User: The target is a tetrapod RGS domain-containing protein: MFKHKRTDGTQKSHKYGFMVKLNRNSLVLQKSGSHEDVSYDKAQSLTLGISASPEEVACWGESFEKLLSSKAGLQAFTRFLKTEFSEENIEFWLACEDYKKCSTPEELSSKAKTIFETFIRREAPKEVNLDFNTKQATSKNILQPELFSFDSAQATIYRLMEKDSYPRFLKSNICSELAMGRHSGRPALRRRSRSFTYSDFQDVKSNHAVWL

The starting design is a 76-residue minibinder: MKEELIKVAYYLLEIAIKADNKEMIKMAKALIKQIENSEDNEDDQHRYKFVIFKFARKLGISSEEVEEKFEEFKNQ

Folding the sequences together gives this model.
Amino acid sequence: MFKHKRTDGTQKSHKYGFMVKLNRNSLVLQKSGSHEDVSYDKAQSLTLGISASPEEVACWGESFEKLLSSKAGLQAFTRFLKTEFSEENIEFWLACEDYKKCSTPEELSSKAKTIFETFIRREAPKEVNLDFNTKQATSKNILQPELFSFDSAQATIYRLMEKDSYPRFLKSNICSELAMGRHSGRPALRRRSRSFTYSDFQDVKSNHAVWL
Amino acid sequence: MKEELIKVAYYLLEIAIKADNKEMIKMAKALIKQIENSEDNEDDQHRYKFVIFKFARKLGISSEEVEEKFEEFKNQ
Repeated sequence: MFKHKRTDGTQKSHKYGFMVKLNRNSLVLQKSGSHEDVSYDKAQSLTLGISASPEEVACWGESFEKLLSSKAGLQAFTRFLKTEFSEENIEFWLACEDYKKCSTPEELSSKAKTIFETFIRREAPKEVNLDFNTKQATSKNILQPELFSFDSAQATIYRLMEKDSYPRFLKSNICSELAMGRHSGRPALRRRSRSFTYSDFQDVKSNHAVWL
Repeated sequence: MKEELIKVAYYLLEIAIKADNKEMIKMAKALIKQIENSEDNEDDQHRYKFVIFKFARKLGISSEEVEEKFEEFKNQ
């Protein structure tokens, strides 16, 4: 339906277009201090298996929509949210995206019940932080589920992530490490470091080297 | 509020230790470190308070007990 195509992103990206400068500054690696050593090891672990060029990472800073539209961006952001104990926010958002792909009333009803019981109801196992009015409206909407039943709740959680988590993600060591390109996929430095003393590669896994 | 968050997070750590739950112990320590390094502003305080309630739920601690601990540590 035409409504599904117009609900997304333009209002949100418009609102945050003015933050693009800050996001670009955040994506430029600004290295300093001893925190880098401990954060570097954690960031290397959290970037494992994420393939993104520095150019792709720079695009993530342009808008939250571009971050979530990128497979690598979504991977990185989800891992970042896990470090902040808030990954249910992105899981809920994705579940709502999947919900809007339903094609039968039976699918709608089944998935709506699952989403509500997992993310919305009081004391849900992955309860997302919604205001009372949004939660109440969503509870009423699922009594007769429609494709738009979660749109308000989804938009609320999207704005929460965009306003709060997203700026911190762009400043995170995960994002900084990916922007450098040192671990995007199979780094060439690891291949070269595996010359004759592959123990150097193992030392990078520990904390003997800050950079490859 | 940051001090109260830290005290409640340590309470949750103690419960995780008594339960010998190594994963929850590791997560509780990580949570404490994050709160200690956070800015003392209302947005961070509200976020960590919500995280604490979710963490307590995983330990089987009711929301009422968590609220009682917040009140208890507020007066210290």

Where do they meet?

Reply: Binder Met27 and Leu31 in helix 2, with Val51 in helix 3, rest against the target's loop residue Phe85. Helix 3 also reaches the target's Glu88, Asp164 and the loop from Glu123 to Asn129. All structures and outcomes here are computed, not measured.

User: Binder Arg47 forms a salt bridge with target Asp164, near Arg168, and Phe50 lies against target Glu127, Val128 and Asn129. What do p.Arg47Leu and p.Phe50Trp together do to affinity?

Reply: They lower predicted affinity sharply, and no reliable pose emerges. Losing the charge pair or crowding the loop could be responsible, but this candidate cannot separate the two.

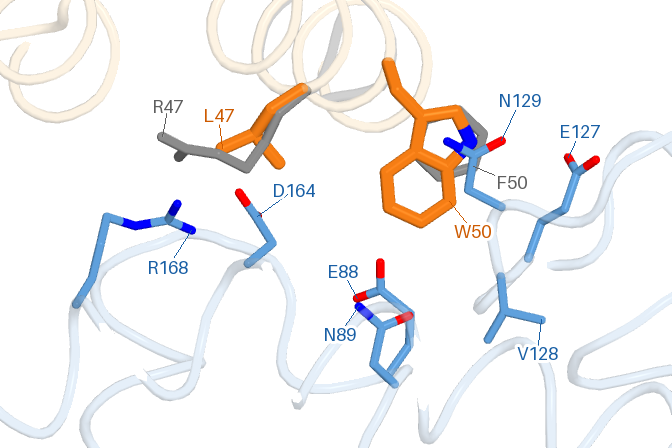
p.Arg47Leu and p.Phe50Trp on the earlier pose, with old side chains gray, new ones orange and target residues, including Asn129 and Asp164, blue. Dashes in these pictures mark polar contacts in a single prediction; some don't hold up in repeat predictions, and the text doesn't count them.

User: Binder Gln34 hydrogen-bonds to the backbone of target Thr83. Does p.Gln34Leu make the binder stick better?

Reply: Yes, predicted binding improves, making this the current lead. Leu34 settles against target Glu84 and Phe85. The pose shifts, costing binder Lys54 and Arg57 some contacts, but extra nonpolar surface beside the aromatic ring probably outweighs that.

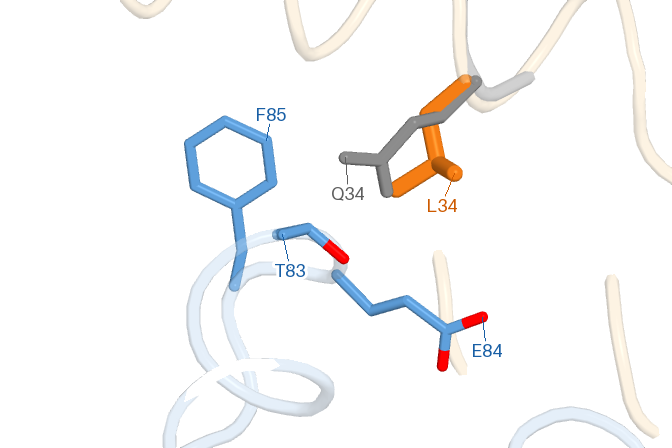
p.Gln34Leu beside target Thr83, Glu84 and Phe85.

User: Binder Asp44 sits near target Asp164, another negative charge. Would you expect p.Asp44Tyr to destabilise the complex?

Reply: Yes, the complex is likely destabilised. The pose shifts and Tyr44 only grazes target Asp164 and Arg168. The ring seems to find little to rest on, though that does not fully explain the loss.

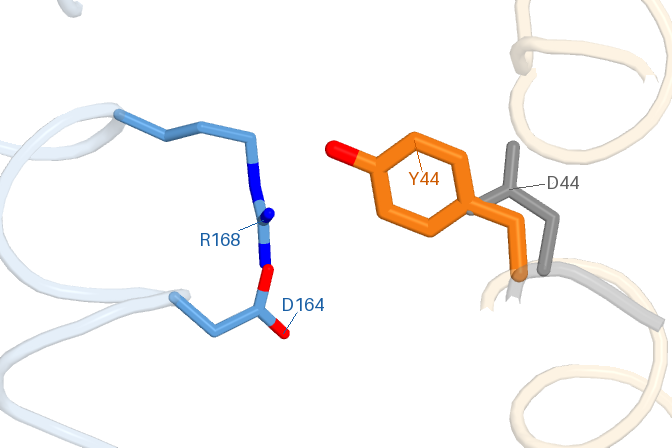
p.Asp44Tyr near target Asp164 and Arg168.

User: Binder Asp43 has no lasting target contact, while Phe50 lies along target Glu127 to Asn129. Any binding benefit from p.Asp43Tyr with p.Phe50His?

Reply: Yes, a large predicted benefit, and both join the current lead. Tyr43 lies against target Leu160, Lys163 and Asp164, while His50 hydrogen-bonds to the Glu127 backbone and touches Asn129. As the pose shifts, binder Lys54 regains its lost contacts, Tyr10 meets target Asn23, and Leu31 leaves target Phe85. New packing and a polar ring suited to exposed backbone may both help, but neither substitution is isolated.

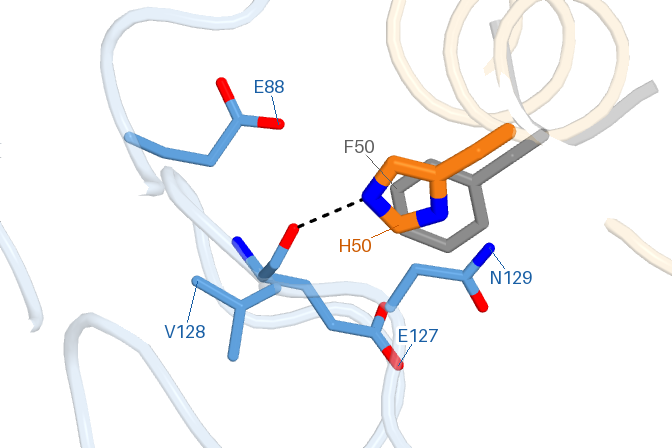
p.Phe50His beside target Glu127, Val128 and Asn129.

User: Binder Lys54 hydrogen-bonds to target Phe85's backbone, and both packs and forms a salt bridge with Glu88. Is p.Lys54Arg bad news for binding?

Reply: Yes, predicted binding suffers badly. Arg54 makes the same contacts, so they do not explain it. The pose is different, perhaps because arginine's broader tip fits poorly here.

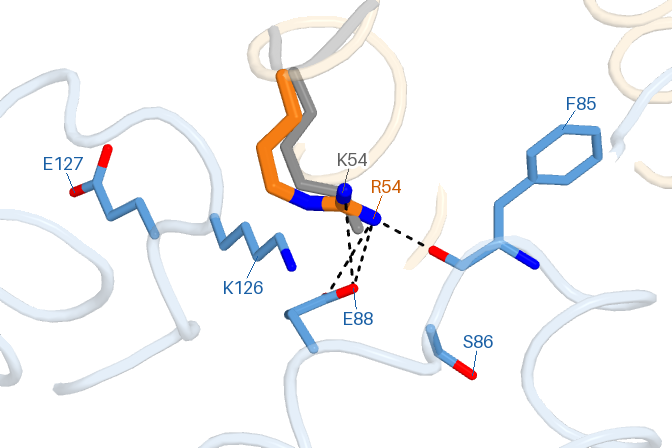
p.Lys54Arg near target Phe85 and Glu88.

User: Binder Lys18, in helix 1, has no stable partner on the target. Does p.Lys18Glu improve affinity?

Reply: No, predicted affinity is steady. The pose shifts, but Glu18 finds no partner either, which is probably why reversing the charge matters little. It is not kept.

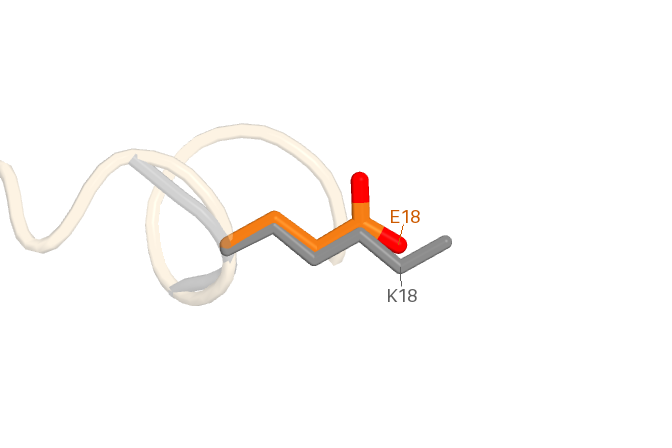
p.Lys18Glu, with no target residue close enough to show.

User: With binder Lys18 free and Lys54 holding target Phe85 and Glu88, what does combining p.Lys18Glu and p.Lys54Arg do to affinity?

Reply: It lowers predicted affinity greatly. Glu18 stays free and Arg54 keeps lysine's contacts. In the shifted pose, binder His46 hydrogen-bonds to target Asn129, but binder Phe55 leaves target Phe85. The single substitutions point to Arg54 as the cause.

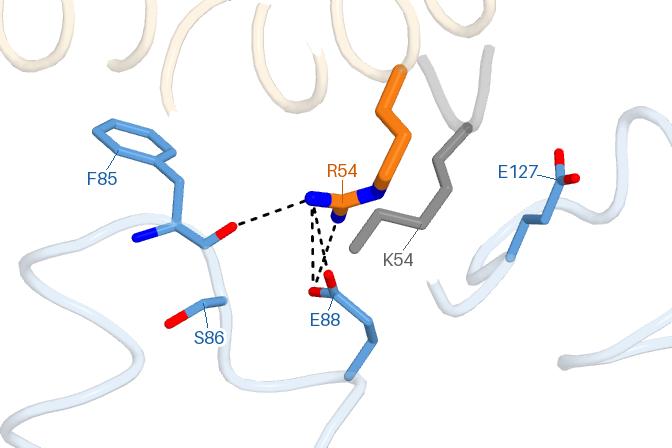
p.Lys54Arg beside target Phe85, Ser86 and Glu88.

User: Binder Met27 rests on target Phe85. Does p.Met27Val make the binder stick better?

Reply: No, modelled binding is much worse. Val27 still touches Phe85, and the shifted binder picks up contacts with target Trp211 and Arg168. However, binder Phe55 loses target Phe85, and Lys54 no longer packs against target Glu88. Short, branched valine probably cannot fill the space as flexible methionine does.

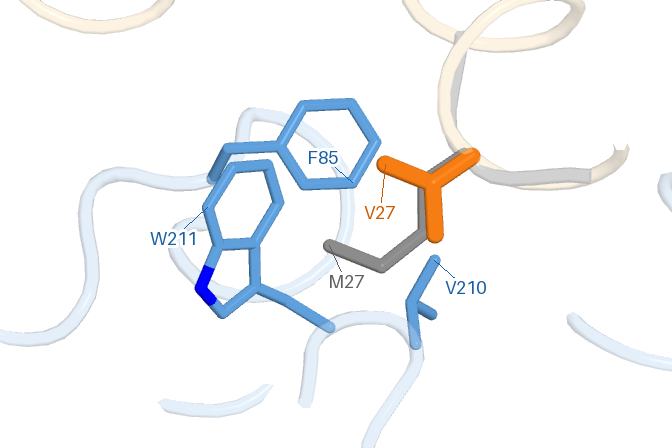
p.Met27Val near target Phe85 and Trp211.

User: Gln76, the binder's last residue, makes no steady contact. Would you expect p.Gln76Ser to destabilise the complex?

Reply: No, stability likely stays the same. Despite a shift in pose, Ser76 is also unengaged, so this end seems to contribute little. The current lead stands.

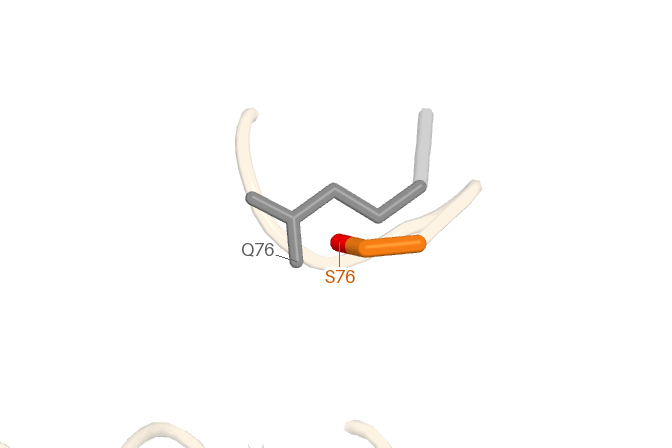
p.Gln76Ser, with no target residue near enough to draw.

User: Binder Lys33 has no regular target partner, whereas Lys54 engages target Phe85 and Glu88. Any binding benefit from p.Lys33His with p.Lys54Phe?

Reply: None. The pair is a severe predicted liability, leaving no trustworthy pose. Phenylalanine can supply neither lysine's side-chain hydrogen bond nor its salt bridge, making it the likelier cause, though His33 may contribute.

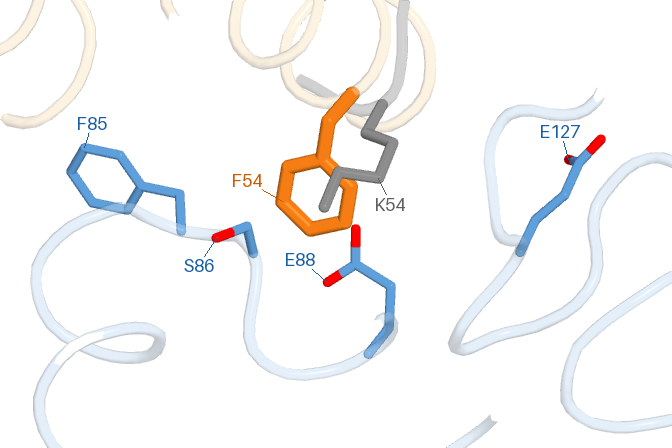
p.Lys54Phe with target Phe85 and Glu88.

User: Binder Asn75, in helix 4, just brushes target Lys5. Is p.Asn75Arg bad news for binding?

Reply: No, the prediction is neutral. The pose shifts and Arg75 makes no lasting contact, suggesting that the original touch is worth little.

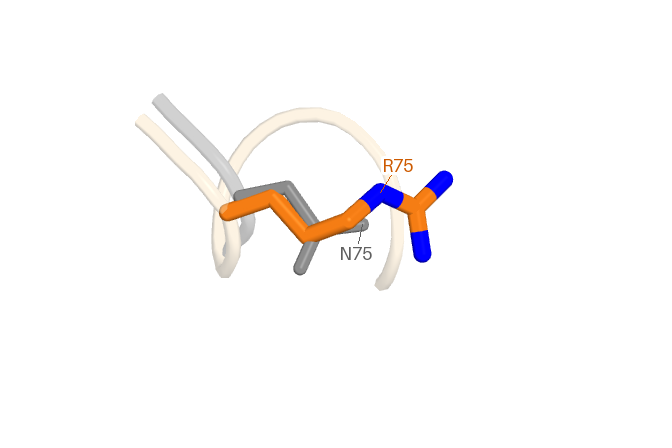
p.Asn75Arg, with no target residue in range.

User: Does p.Asn75Pro, replacing that same light contact with target Lys5, improve affinity?

Reply: No, computed affinity is steady. Pro75 has no steady partner, though the shifted pose brings binder Glu14 against target Leu22. Proline disrupts helices, but probably has little to disturb so near the chain's end. Asn75 stays.

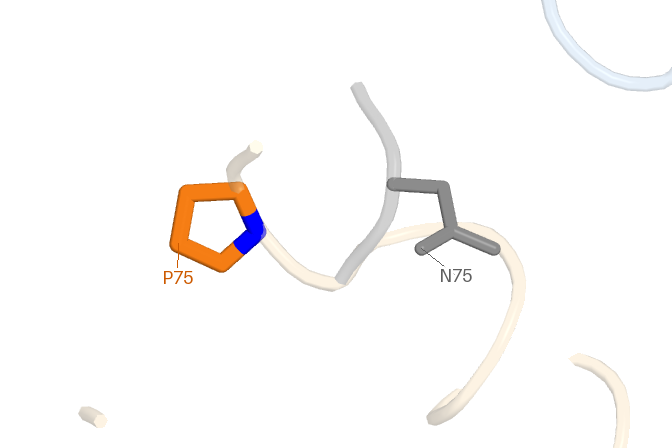
p.Asn75Pro, with no target residue nearby to show.

User: Binder Arg47 pairs with target Asp164 but also sits near the positive Arg168. What does p.Arg47Glu do to affinity?

Reply: It lowers predicted affinity steeply. The salt bridge disappears, and Glu47 touches target Leu160 in a different pose. Pairing with Asp164 seems to matter more than avoiding Arg168, consistent with the earlier loss in the candidate carrying Leu47.

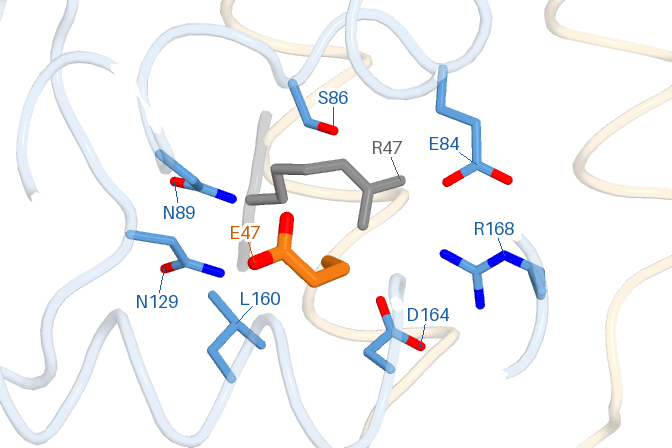
p.Arg47Glu among target Glu84, Leu160, Asp164 and Arg168.

User: Binder Lys26, in helix 2, has no persistent target contact. Does p.Lys26Asp make the binder stick better?

Reply: No, predicted binding is worse. Asp26 also lacks a partner, but the pose shifts and binder Tyr10 leaves target Asn23. The effect looks indirect, possibly because aspartate is a poorer helix former.

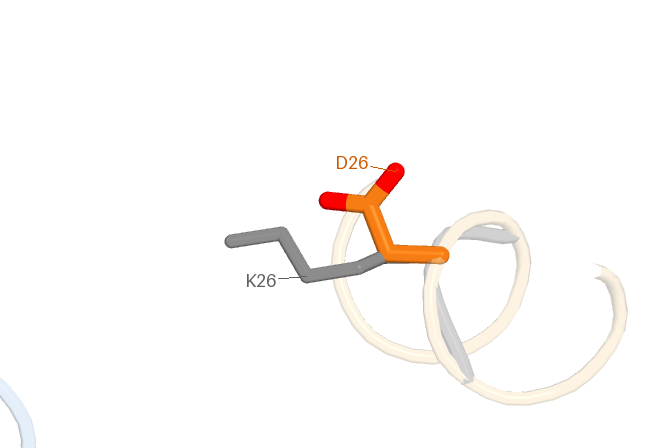
p.Lys26Asp, with no target residue close enough to draw.

User: Binder Lys33 is unengaged, while His50 hydrogen-bonds to target Glu127's backbone and touches Asn129. Would you expect p.Lys33Ser with p.His50Arg to destabilise the complex?

Reply: Yes, it is likely destabilised severely, and no dependable pose is found. As with Trp50, a larger side chain may fit this loop poorly, but both came with a second substitution, so that remains uncertain.

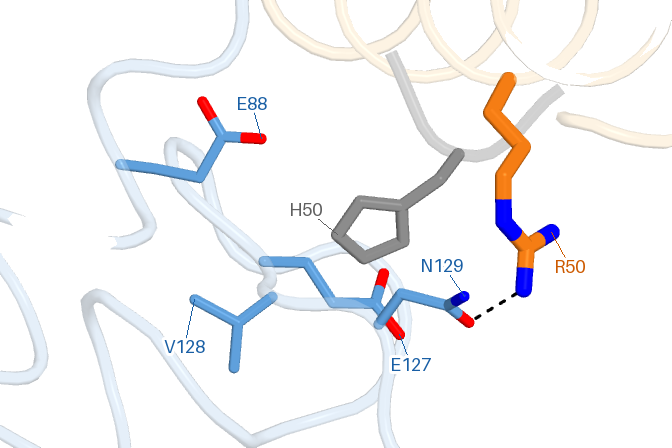
p.His50Arg with target Glu127, Val128 and Asn129.

User: Binder His46 makes only glancing contact with target Asn129. Any binding benefit from p.His46Ser?

Reply: Yes, a predicted benefit, and this becomes the current lead. Ser46 hydrogen-bonds to Asn129, and the shifted pose brings binder Glu14 against target Tyr16. The small hydroxyl probably meets the asparagine's amide more easily than a bulky ring does.

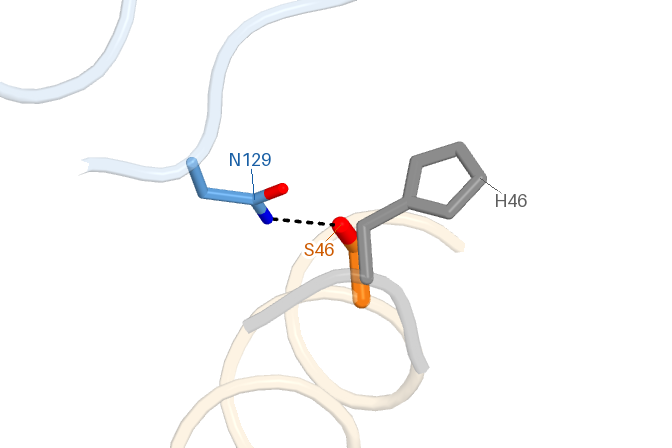
p.His46Ser beside target Asn129.

User: Binder Gln45, in helix 3, has no steady hold on the target. Is p.Gln45Ala bad news for binding?

Reply: Yes, predicted binding suffers. Ala45 has no partner either. The pose shifts, giving binder Asp44 a salt bridge with target Arg168, while binder Tyr10 and Glu14 lose target Asn23 and Tyr16. Those helix 1 losses may explain the drop, though why alanine causes them is unclear.

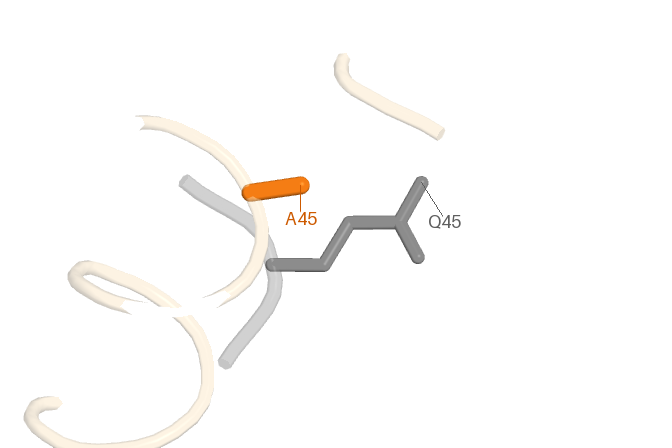
p.Gln45Ala, with no target residue within drawing range.

User: In the current lead, binder Lys18 lies against target Tyr16, near the like-charged Lys15, and binder Lys29 touches target Leu27. Do p.Lys18Glu and p.Lys29Ile together improve affinity?

Reply: No, predicted affinity is steady, so neither is kept. The pose is different, and neither new residue holds a contact. The lysines' contacts may be dispensable, or relief of repulsion may offset their loss.

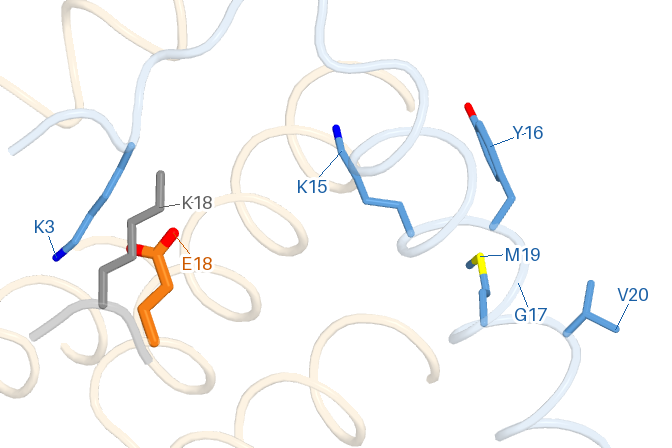
p.Lys18Glu near target Lys15 and Tyr16.

User: Which design comes out best overall?

Reply: The one carrying p.Gln34Leu, p.Asp43Tyr, p.His46Ser and p.Phe50His. It has a confidently modelled interface and is predicted to bind far better than the starting design: MKEELIKVAYYLLEIAIKADNKEMIKMAKALIKLIENSEDNEYDQSRYKHVIFKFARKLGISSEEVEEKFEEFKNQ

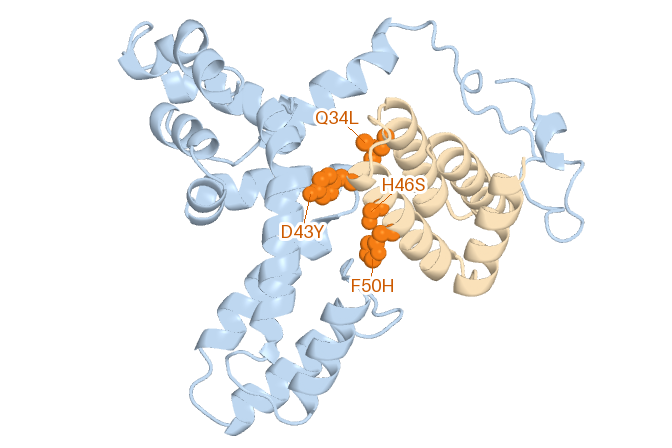
The final complex, with the target pale blue, the binder pale orange and the substituted side chains as orange spheres.

User: What does this target want from a binder?

Reply: The predictions favor nonpolar side chains around target Phe85, especially binder Met27 and Leu34, supported by Ala30, Val51 and Phe55. They favor positive charges facing the target's acids: Arg47 for Glu84 and Asp164, and lysine specifically at 54 for Glu88 and the Phe85 backbone.

Along target Glu127 to Asn129, they favor compact hydrogen-bonding residues, binder Ser46 and His50. Binder Tyr43 covers target Leu160, Lys163 and Asp164, though its benefit is seen only together with His50. At the edges, helix 1 meets the target's loop from Tyr16 to Arg24, while binder Arg57, Ser63 and Glu64 make polar contacts with target Glu127, Glu123 and Arg122, respectively.

The predictions argue against valine at binder position 27, tyrosine at 44, glutamate at 47, arginine at 54 and, less certainly, phenylalanine at 54 or larger residues at 50. Positions 18, 75 and 76 tolerate the changes tried, but lacking a contact does not make a position safe, as the predicted losses with Asp26 and Ala45 show.